# Reshaping a minibinder for an LCCL domain-containing protein

The target is an LCCL domain-containing protein from Phanerochaetaceae.

Target sequence: MAVPANMTTLDLSGKYNQNKTLSNNTDIILSKQGVSYFVRMGINMGTLAVIVKHEHSSDGAETLAVDQSLSGGLGRTSQARTLDWEPRDTDSKFFGKTTIRTKRATIDDLENAWLREGWVEEACANGLILDSVQSEPKDGKTWCTDIVWGIEEIDGERRYTRHIAFTGPDGKETNARIVYDYLGPLN

Starting binder sequence: GIEETVRRLREQHREYERQLRAKGASEELINIFRGLFAKLIQLAQQGEDVREHVKDVKALHDFQVN

Predicted complex (target, then binder):
Amino acid sequence: MAVPANMTTLDLSGKYNQNKTLSNNTDIILSKQGVSYFVRMGINMGTLAVIVKHEHSSDGAETLAVDQSLSGGLGRTSQARTLDWEPRDTDSKFFGKTTIRTKRATIDDLENAWLREGWVEEACANGLILDSVQSEPKDGKTWCTDIVWGIEEIDGERRYTRHIAFTGPDGKETNARIVYDYLGPLN
Amino acid sequence: GIEETVRRLREQHREYERQLRAKGASEELINIFRGLFAKLIQLAQQGEDVREHVKDVKALHDFQVN
Repeated sequence: MAVPANMTTLDLSGKYNQNKTLSNNTDIILSKQGVSYFVRMGINMGTLAVIVKHEHSSDGAETLAVDQSLSGGLGRTSQARTLDWEPRDTDSKFFGKTTIRTKRATIDDLENAWLREGWVEEACANGLILDSVQSEPKDGKTWCTDIVWGIEEIDGERRYTRHIAFTGPDGKETNARIVYDYLGPLN
Repeated sequence: GIEETVRRLREQHREYERQLRAKGASEELINIFRGLFAKLIQLAQQGEDVREHVKDVKALHDFQVN
């Protein structure tokens, strides 16, 4: 289901479900992030639900409160992101310790071709959201997941999507697109 | 043996489902755990060591109910 015609990357607030038919499978990425077989089986059997609360405070801060769950309950996470590119540490039972940075980025700020492509024209005017996740080092190696959030047209419909550029511990790159169905406004 | 392992897995599945329902889990979530336990039991019946897999399923469950 398409996002509202007037939605932009300045306010992505809403309720969403992953559209599994339009999305790439992320099993390889999860495997390289160290997620175990049975945990990945649970993830793959479910539908990812996302609630985004996107706010601009009077002091100029831009924040995203993101609640994610599988099938309405499995693996529920809730994280706030401030778009100030400051590192913030997390510790997840399934992904381990990571450092997250988030900012609003122009297409010109993005060097990776996959992260730059596909966005509707308003992304050039308003920018996109870059969410960068880096694992803690293990044996001197890390993985990194750069995710760009935006709006693109798929099969004639404007949709919220995330483009994922993953760099594994071996340095190999894997790209994925996650496409969402808009379910309605908050409340 | 295999039969004892399967019996314990079935008992564990029943207890997990009870706990999930007590917490208001959706039927979709209930079905995910049914699929996970069906696979665990299949592997155990084939004689595979499922102990690490059981730990992973427990971690998923504990995340839901805690």

Every structure and binding effect described here was inferred by computation, not observed in an experiment.

## The hydrophobic center

Our first candidate put two mutations into the binder, L40Y and H53Y, and came out far behind the starting design in the prediction. Binder Leu40, in helix 2, and His53, in helix 3, had both rested against target Phe38. With tyrosines there, the complex could not be modelled reliably. Perhaps two large rings crowded that one side chain.

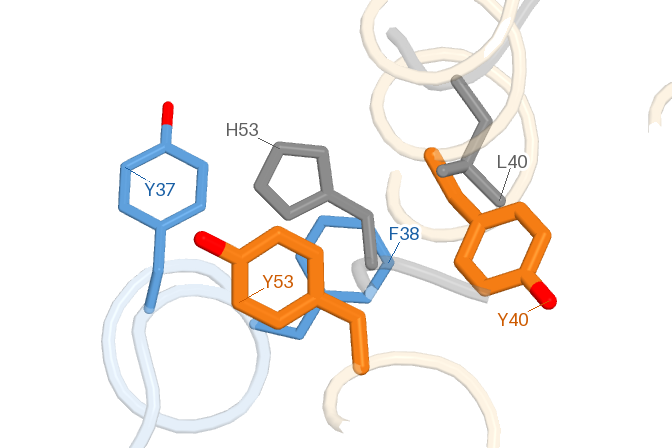
H53Y and L40Y beside target Tyr37 and Phe38, with old side chains gray, new ones orange and target residues blue. Dashes in these pictures mark polar contacts in a single prediction; some don't hold up in repeat predictions, and the text doesn't count them.

Next came A44V, L60F and Q64L, which together were predicted to boost binding. In helix 3, binder Leu60 had leaned on target Phe94, whereas Phe60 lay against target Val39, Gly42 and Leu70. A glycine leaves room on a helix surface, and a ring may fill it well. Binder Leu64 settled onto target Leu74, which the glutamine had only grazed, while position 44 made no lasting contact either way. We could not divide the credit, and all three mutations went forward in the current lead.

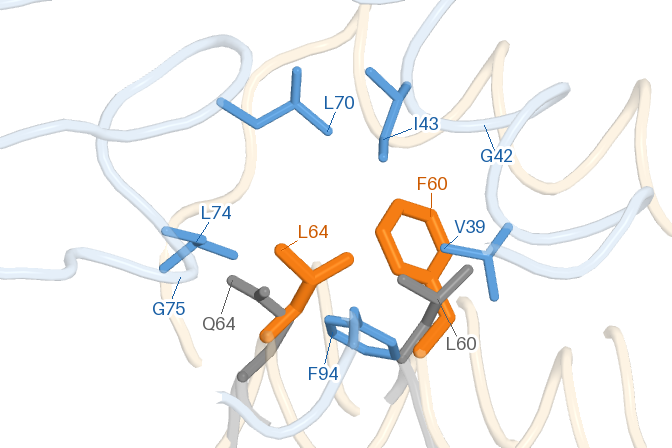
L60F and Q64L with target Val39, Gly42, Leu70, Leu74 and Phe94.

We then saw I32M paired with F60L, and the predicted effect was strongly negative. Back as leucine, binder position 60 only brushed the target. In helix 2, Met32 kept the isoleucine's contacts with target Gly42 and Met45 but lost Gly46, and binder Ser26 lost its hydrogen bond to target Ser71. This fitted a role for the ring at 60, although the methionine may have shared the blame.

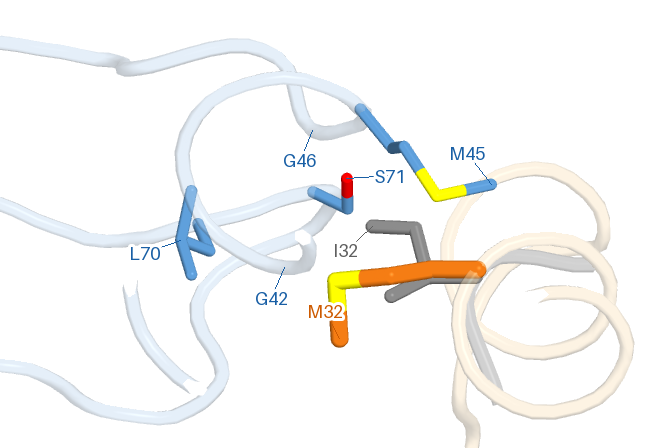
I32M near target Gly42, Met45 and Gly46.

## The edges near target Ser36, Ser71 and Phe94

K23R, K39Q and D56P were computed to be highly unfavorable as a set. In the current lead, Lys23 of helix 1 touched target Leu74, Lys39 lay along target Phe38 and Met41, and Asp56 hydrogen-bonded to target Ser36. No dependable arrangement emerged for the candidate. Proline was a natural suspect, since it cannot make that side-chain bond and tends to disrupt a helix.

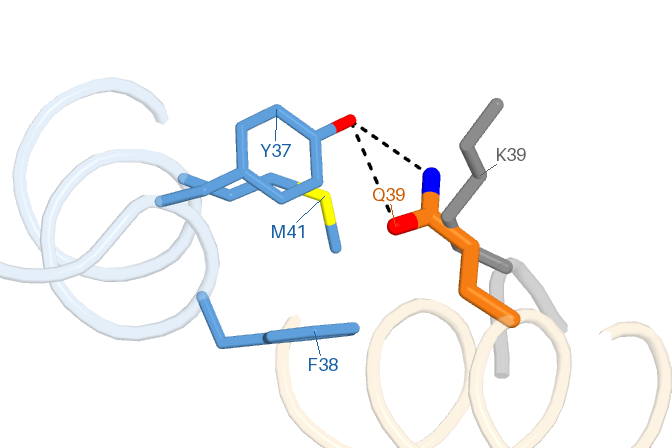
K39Q beside target Tyr37, Phe38 and Met41.

With D56E and F63K, the prediction fell far behind the current lead. Binder Phe63, near the end of helix 3, had covered target Gly75, Thr77 and Phe94. Lysine brought a charge to that spot, while glutamate lengthened the side chain facing target Ser36. Either could have hurt, but the binder's placement was too uncertain to tell.

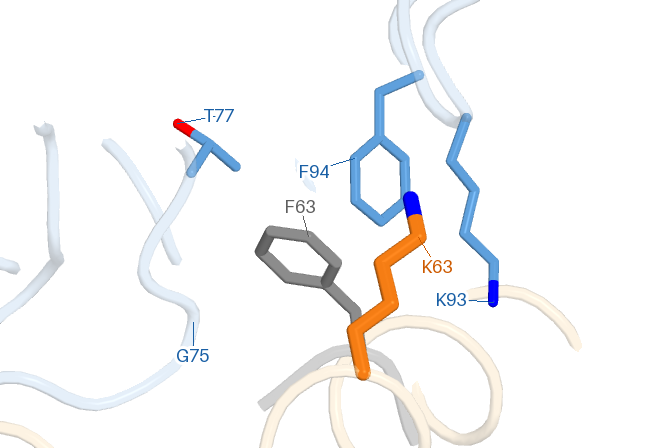
F63K superimposed on the earlier design's pose, near target Gly75, Thr77 and Phe94.

The combination of L36W, K39L and F63H was predicted to diminish binding sharply. Binder Leu36, in helix 2, had sat against target Phe38 and Met41. Trp36 gave up Met41, reached target Leu74 and hydrogen-bonded to the backbone of Phe38, while binder Leu39 added target Tyr37 to the lysine's contacts. But His63 left the phenylalanine's patch and merely skimmed target Gly73, and binder Ser26 lost its hydrogen bond. The new contacts apparently did not make up for those surrendered.

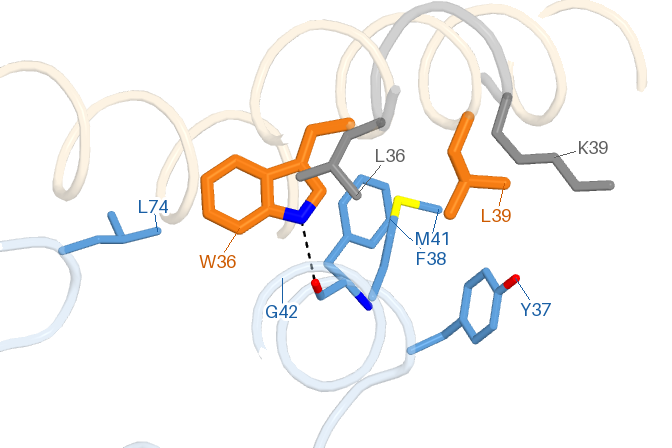
L36W and K39L with target Tyr37, Phe38, Met41 and Leu74.

What about E28R with D56N? That pair was computed to be very unfavorable. Binder Glu28, early in helix 2, had hydrogen-bonded to target Ser71 and to both the side chain and backbone of target Thr47. Arginine's charged group donates hydrogen bonds where a carboxylate accepts them, so it was probably a poor substitute. The acid facing target Ser36 was neutralized too, and the model found no convincing fit.

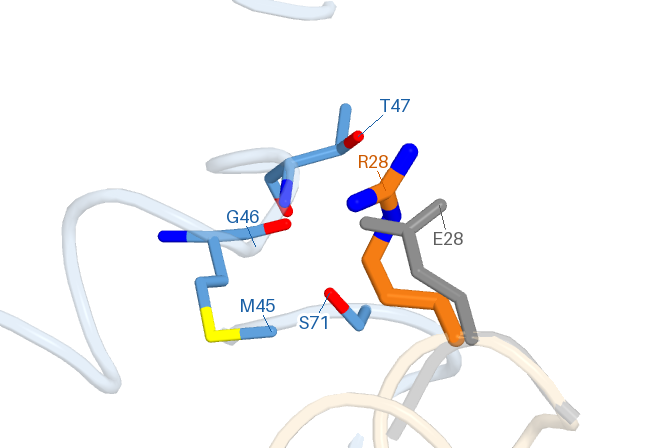
E28R overlaid on the earlier design's pose, beside target Gly46, Thr47 and Ser71.

Another candidate carried S26W, L40I and A59F, for a large negative effect in the prediction. Binder Ser26, in the loop before helix 2, had hydrogen-bonded to the backbone of target Ser71. Trp26 bonded there through its own backbone and spread over target Thr47, Ser71 and Gly72. Binder Ile40 stayed on target Phe38, and Phe59 reached target Val39, Lys93 and Phe94, far more than alanine had. Meanwhile, binder Ile32, Lys39 and Leu43 lost contact with target Gly42, Met41 and Phe38, respectively. The added bulk may have shifted helix 2.

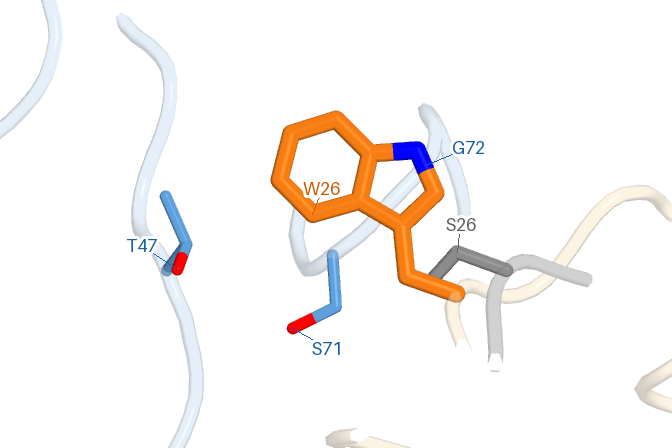
S26W next to target Thr47, Ser71 and Gly72.

D56Q and F63M came out behind in the prediction. Binder Gln56 traded the aspartate's hydrogen bond to target Ser36 for bonds to the backbone of target Tyr37 and Phe38. Binder Met63 held on to target Phe94 and added Lys93, but left Gly75 and Thr77. A flexible chain may cover that surface less well than a flat ring, though the two mutations were not separated.

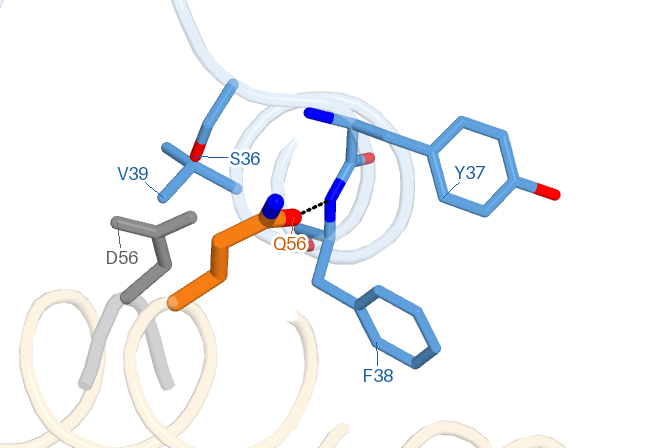
D56Q with target Ser36, Tyr37 and Phe38.

For S26Q with H53M, the computed effect was heavily unfavorable. Glutamine lengthened the small loop residue that had bonded to target Ser71, and methionine removed a ring from beside target Phe38. No trustworthy complex resulted, so we had no new contacts to explain the loss.

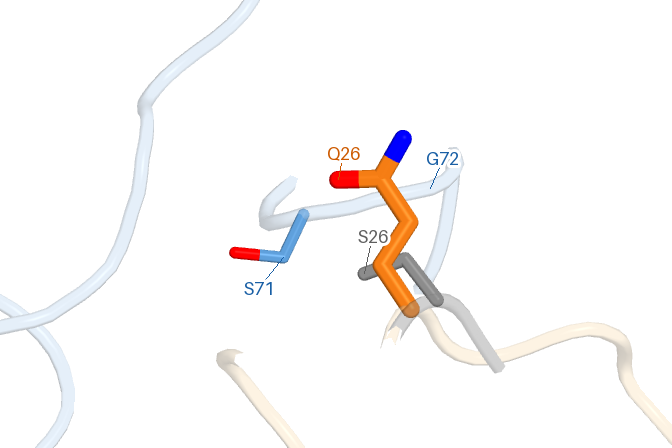
S26Q near target Ser71 and Gly72.

The trio E28I, K39V and D56I was predicted to diminish binding greatly. It replaced three charged binder residues with branched hydrocarbons, and the binder's position became uncertain. Isoleucine side chains cannot hydrogen-bond to target Thr47, Ser71 or Ser36, so both polar anchors were presumably lost at once.

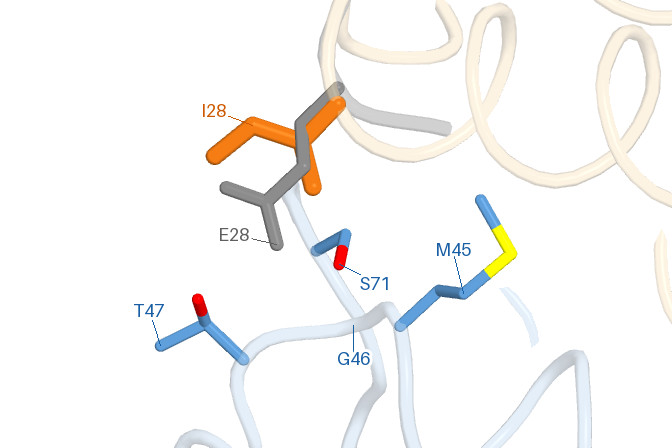
E28I placed on the earlier design's pose, near target Gly46, Thr47 and Ser71.

## Along helix 2 and the tip of helix 3

A25D, N31S and L36F had a negative predicted effect. Binder Ala25 and Asn31 had only brushed target Leu74 and Met45, and their replacements made no regular contact. Binder Phe36 met the same partners as leucine, target Phe38 and Met41, but its neighbors Ile32, Lys39 and Leu43 each lost some packing. Although contacts appeared elsewhere, the larger ring may have propped helix 2 away from the target helix.

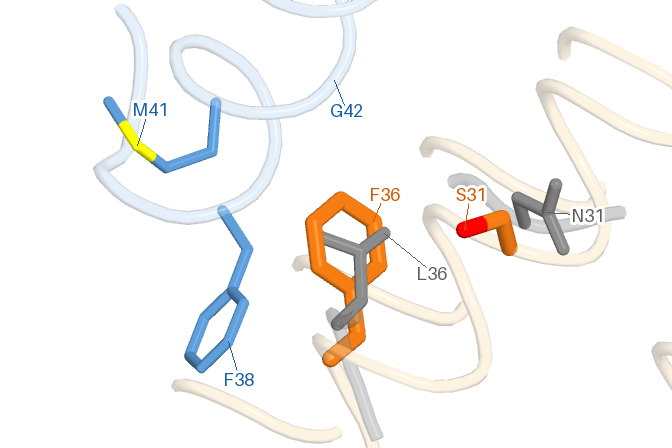
L36F and N31S with target Phe38, Met41 and Gly42.

Then came S26H, E28L and L36S, which landed far behind in the prediction, without a credible binding geometry. This candidate altered both binder residues that had hydrogen-bonded to target Ser71. It also shortened the side chain lying on target Phe38 and Met41, so several supports may have gone together.

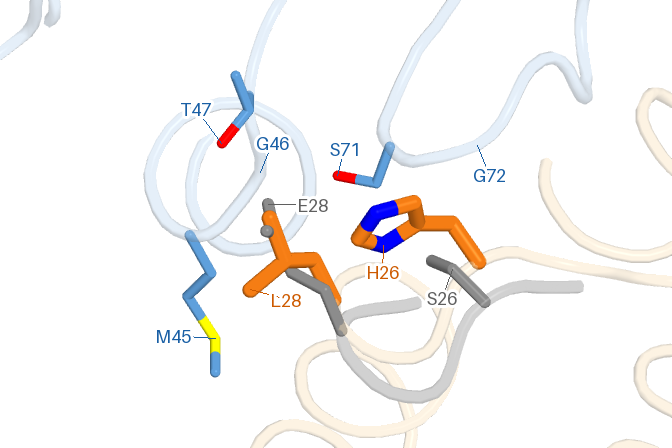
E28L and S26H superimposed on the earlier design's pose, beside target Thr47, Ser71 and Gly72.

K23R, L36T and L64V were likewise computed to be strongly unfavorable, and the complex was left unresolved. Binder Lys23 and Leu64 had both touched target Leu74, and Leu36 had reached target Phe38 and Met41. Threonine and valine are shorter than leucine and may simply have fallen short of those partners.

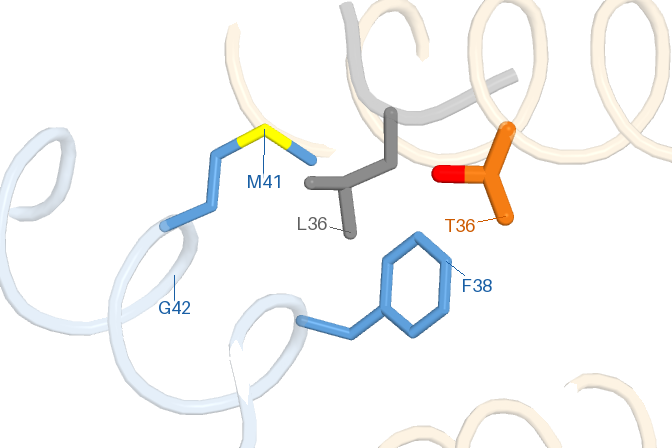
L36T near target Phe38, Met41 and Gly42.

With A25N, E28I and K39E, binding was predicted to diminish. Binder Ile28 lost the glutamate's hydrogen bonds and only grazed target Ser71, while Asn25 skimmed target Gly72 instead of Leu74. Binder Leu29 and Leu64 also came off target Leu74. Notice that Glu39 still lay on target Phe38 and Met41 despite the reversed charge, suggesting that this contact relied on the side chain's carbon stem.

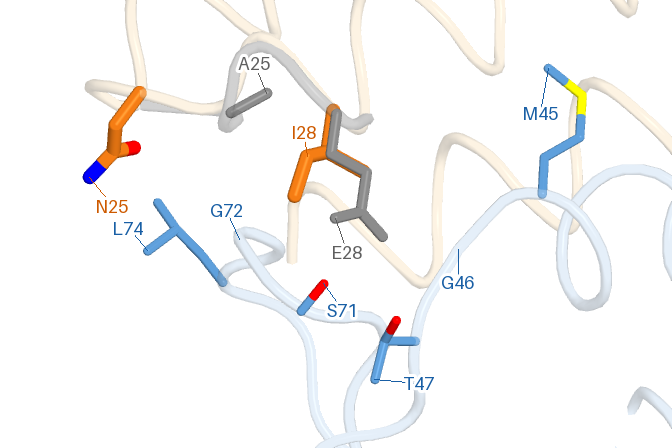
E28I and A25N with target Thr47, Ser71, Gly72 and Leu74.

At the tip of helix 3, F63L and L64R produced a large negative effect in the prediction. Binder Leu63 retained target Phe94 but no longer reached Gly75 or Thr77. Binder Arg64 lay against target Gly73, abandoning Leu74. The likely cost was reduced nonpolar coverage at this end of the interface.

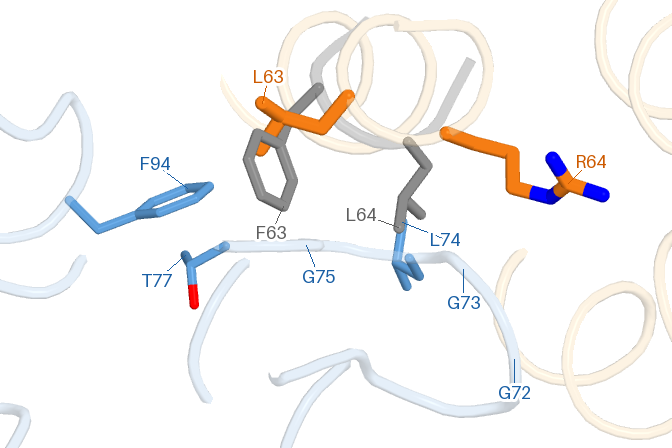
F63L and L64R among target Gly73, Leu74, Gly75, Thr77 and Phe94.

The candidate with S26N, L36K and A59N came out far behind the current lead in the prediction. Lysine put a charge where binder Leu36 had met target Phe38 and Met41. The asparagines enlarged the loop residue by target Ser71 and the alanine near target Lys93 and Phe94. Burying a charge is costly, but without a reliable model that explanation remained a guess.

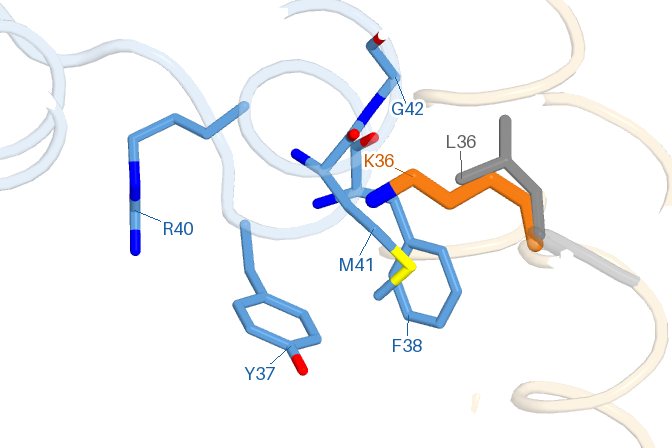
L36K overlaid on the earlier design's pose, near target Phe38, Arg40 and Met41.

G35T and L36Q, adjacent in helix 2, were computed to be favorable. Binder Gly35 had scarcely reached target Met41 and Met45, whereas Thr35 rested on Met45. Binder Gln36 kept the leucine's packing on target Phe38 and Met41 and added a hydrogen bond to the backbone of Phe38. Tryptophan had bonded there too, but glutamine, slim and neutral, did so without giving up Met41. Farther away, binder Leu64 gained target Leu70 and a backbone hydrogen bond with target Gly75. Neither mutation was tested alone, and both were carried into the new lead.

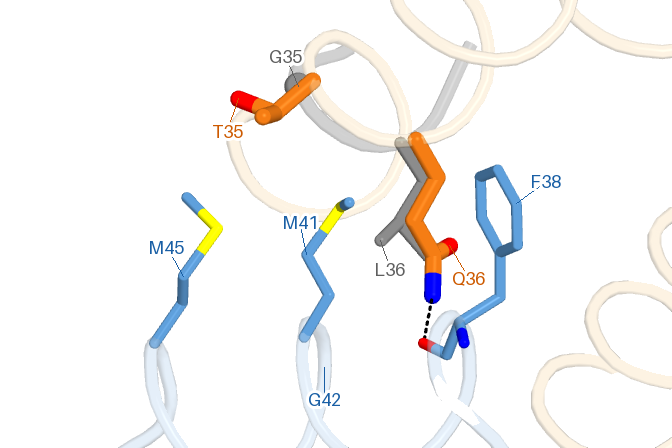
L36Q and G35T with target Phe38, Met41 and Met45.

## The interface as a whole

That candidate was the best overall. Carrying G35T, L36Q, A44V, L60F and Q64L, it came out far ahead of the starting design in the prediction, with a confidently modelled interface.

Final binder sequence: GIEETVRRLREQHREYERQLRAKGASEELINIFRTQFAKLIQLVQQGEDVREHVKDVKAFHDFLVN

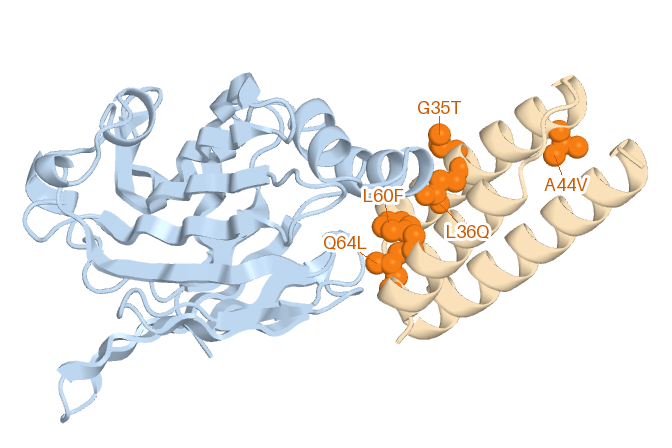
The final complex, with the target pale blue, the binder pale orange and side chains that differ from the start as orange spheres.

So what does this target want? Because mutations always came in groups, preferences at single positions are inferences. The predictions favor a close wrap around target Phe38, supplied by binder Gln36, Lys39, Leu40, Leu43, His53 and Val57. At 36, they favor a slender, neutral side chain that can both pack and hydrogen-bond to the backbone. Beside it, binder Ile32 and Thr35 cover target Met45.

On helix 3, the predictions favor phenylalanine at 60, over target Val39, Gly42 and Leu70, and at 63, over target Gly75, Thr77 and Phe94. Leucines at binder positions 29 and 64 suit target Leu70 and Leu74, with binder Lys23 also touching Leu74. At the edges, the favored residues are polar: binder Ser26 for target Ser71, Glu28 for target Thr47 and Ser71, and Asp56 for target Ser36.

The predictions argue against replacing those polar anchors or either phenylalanine, shortening or charging positions 36 and 64, and crowding target Phe38 with more large rings. Above all, they favor new contacts that leave the existing ones in place.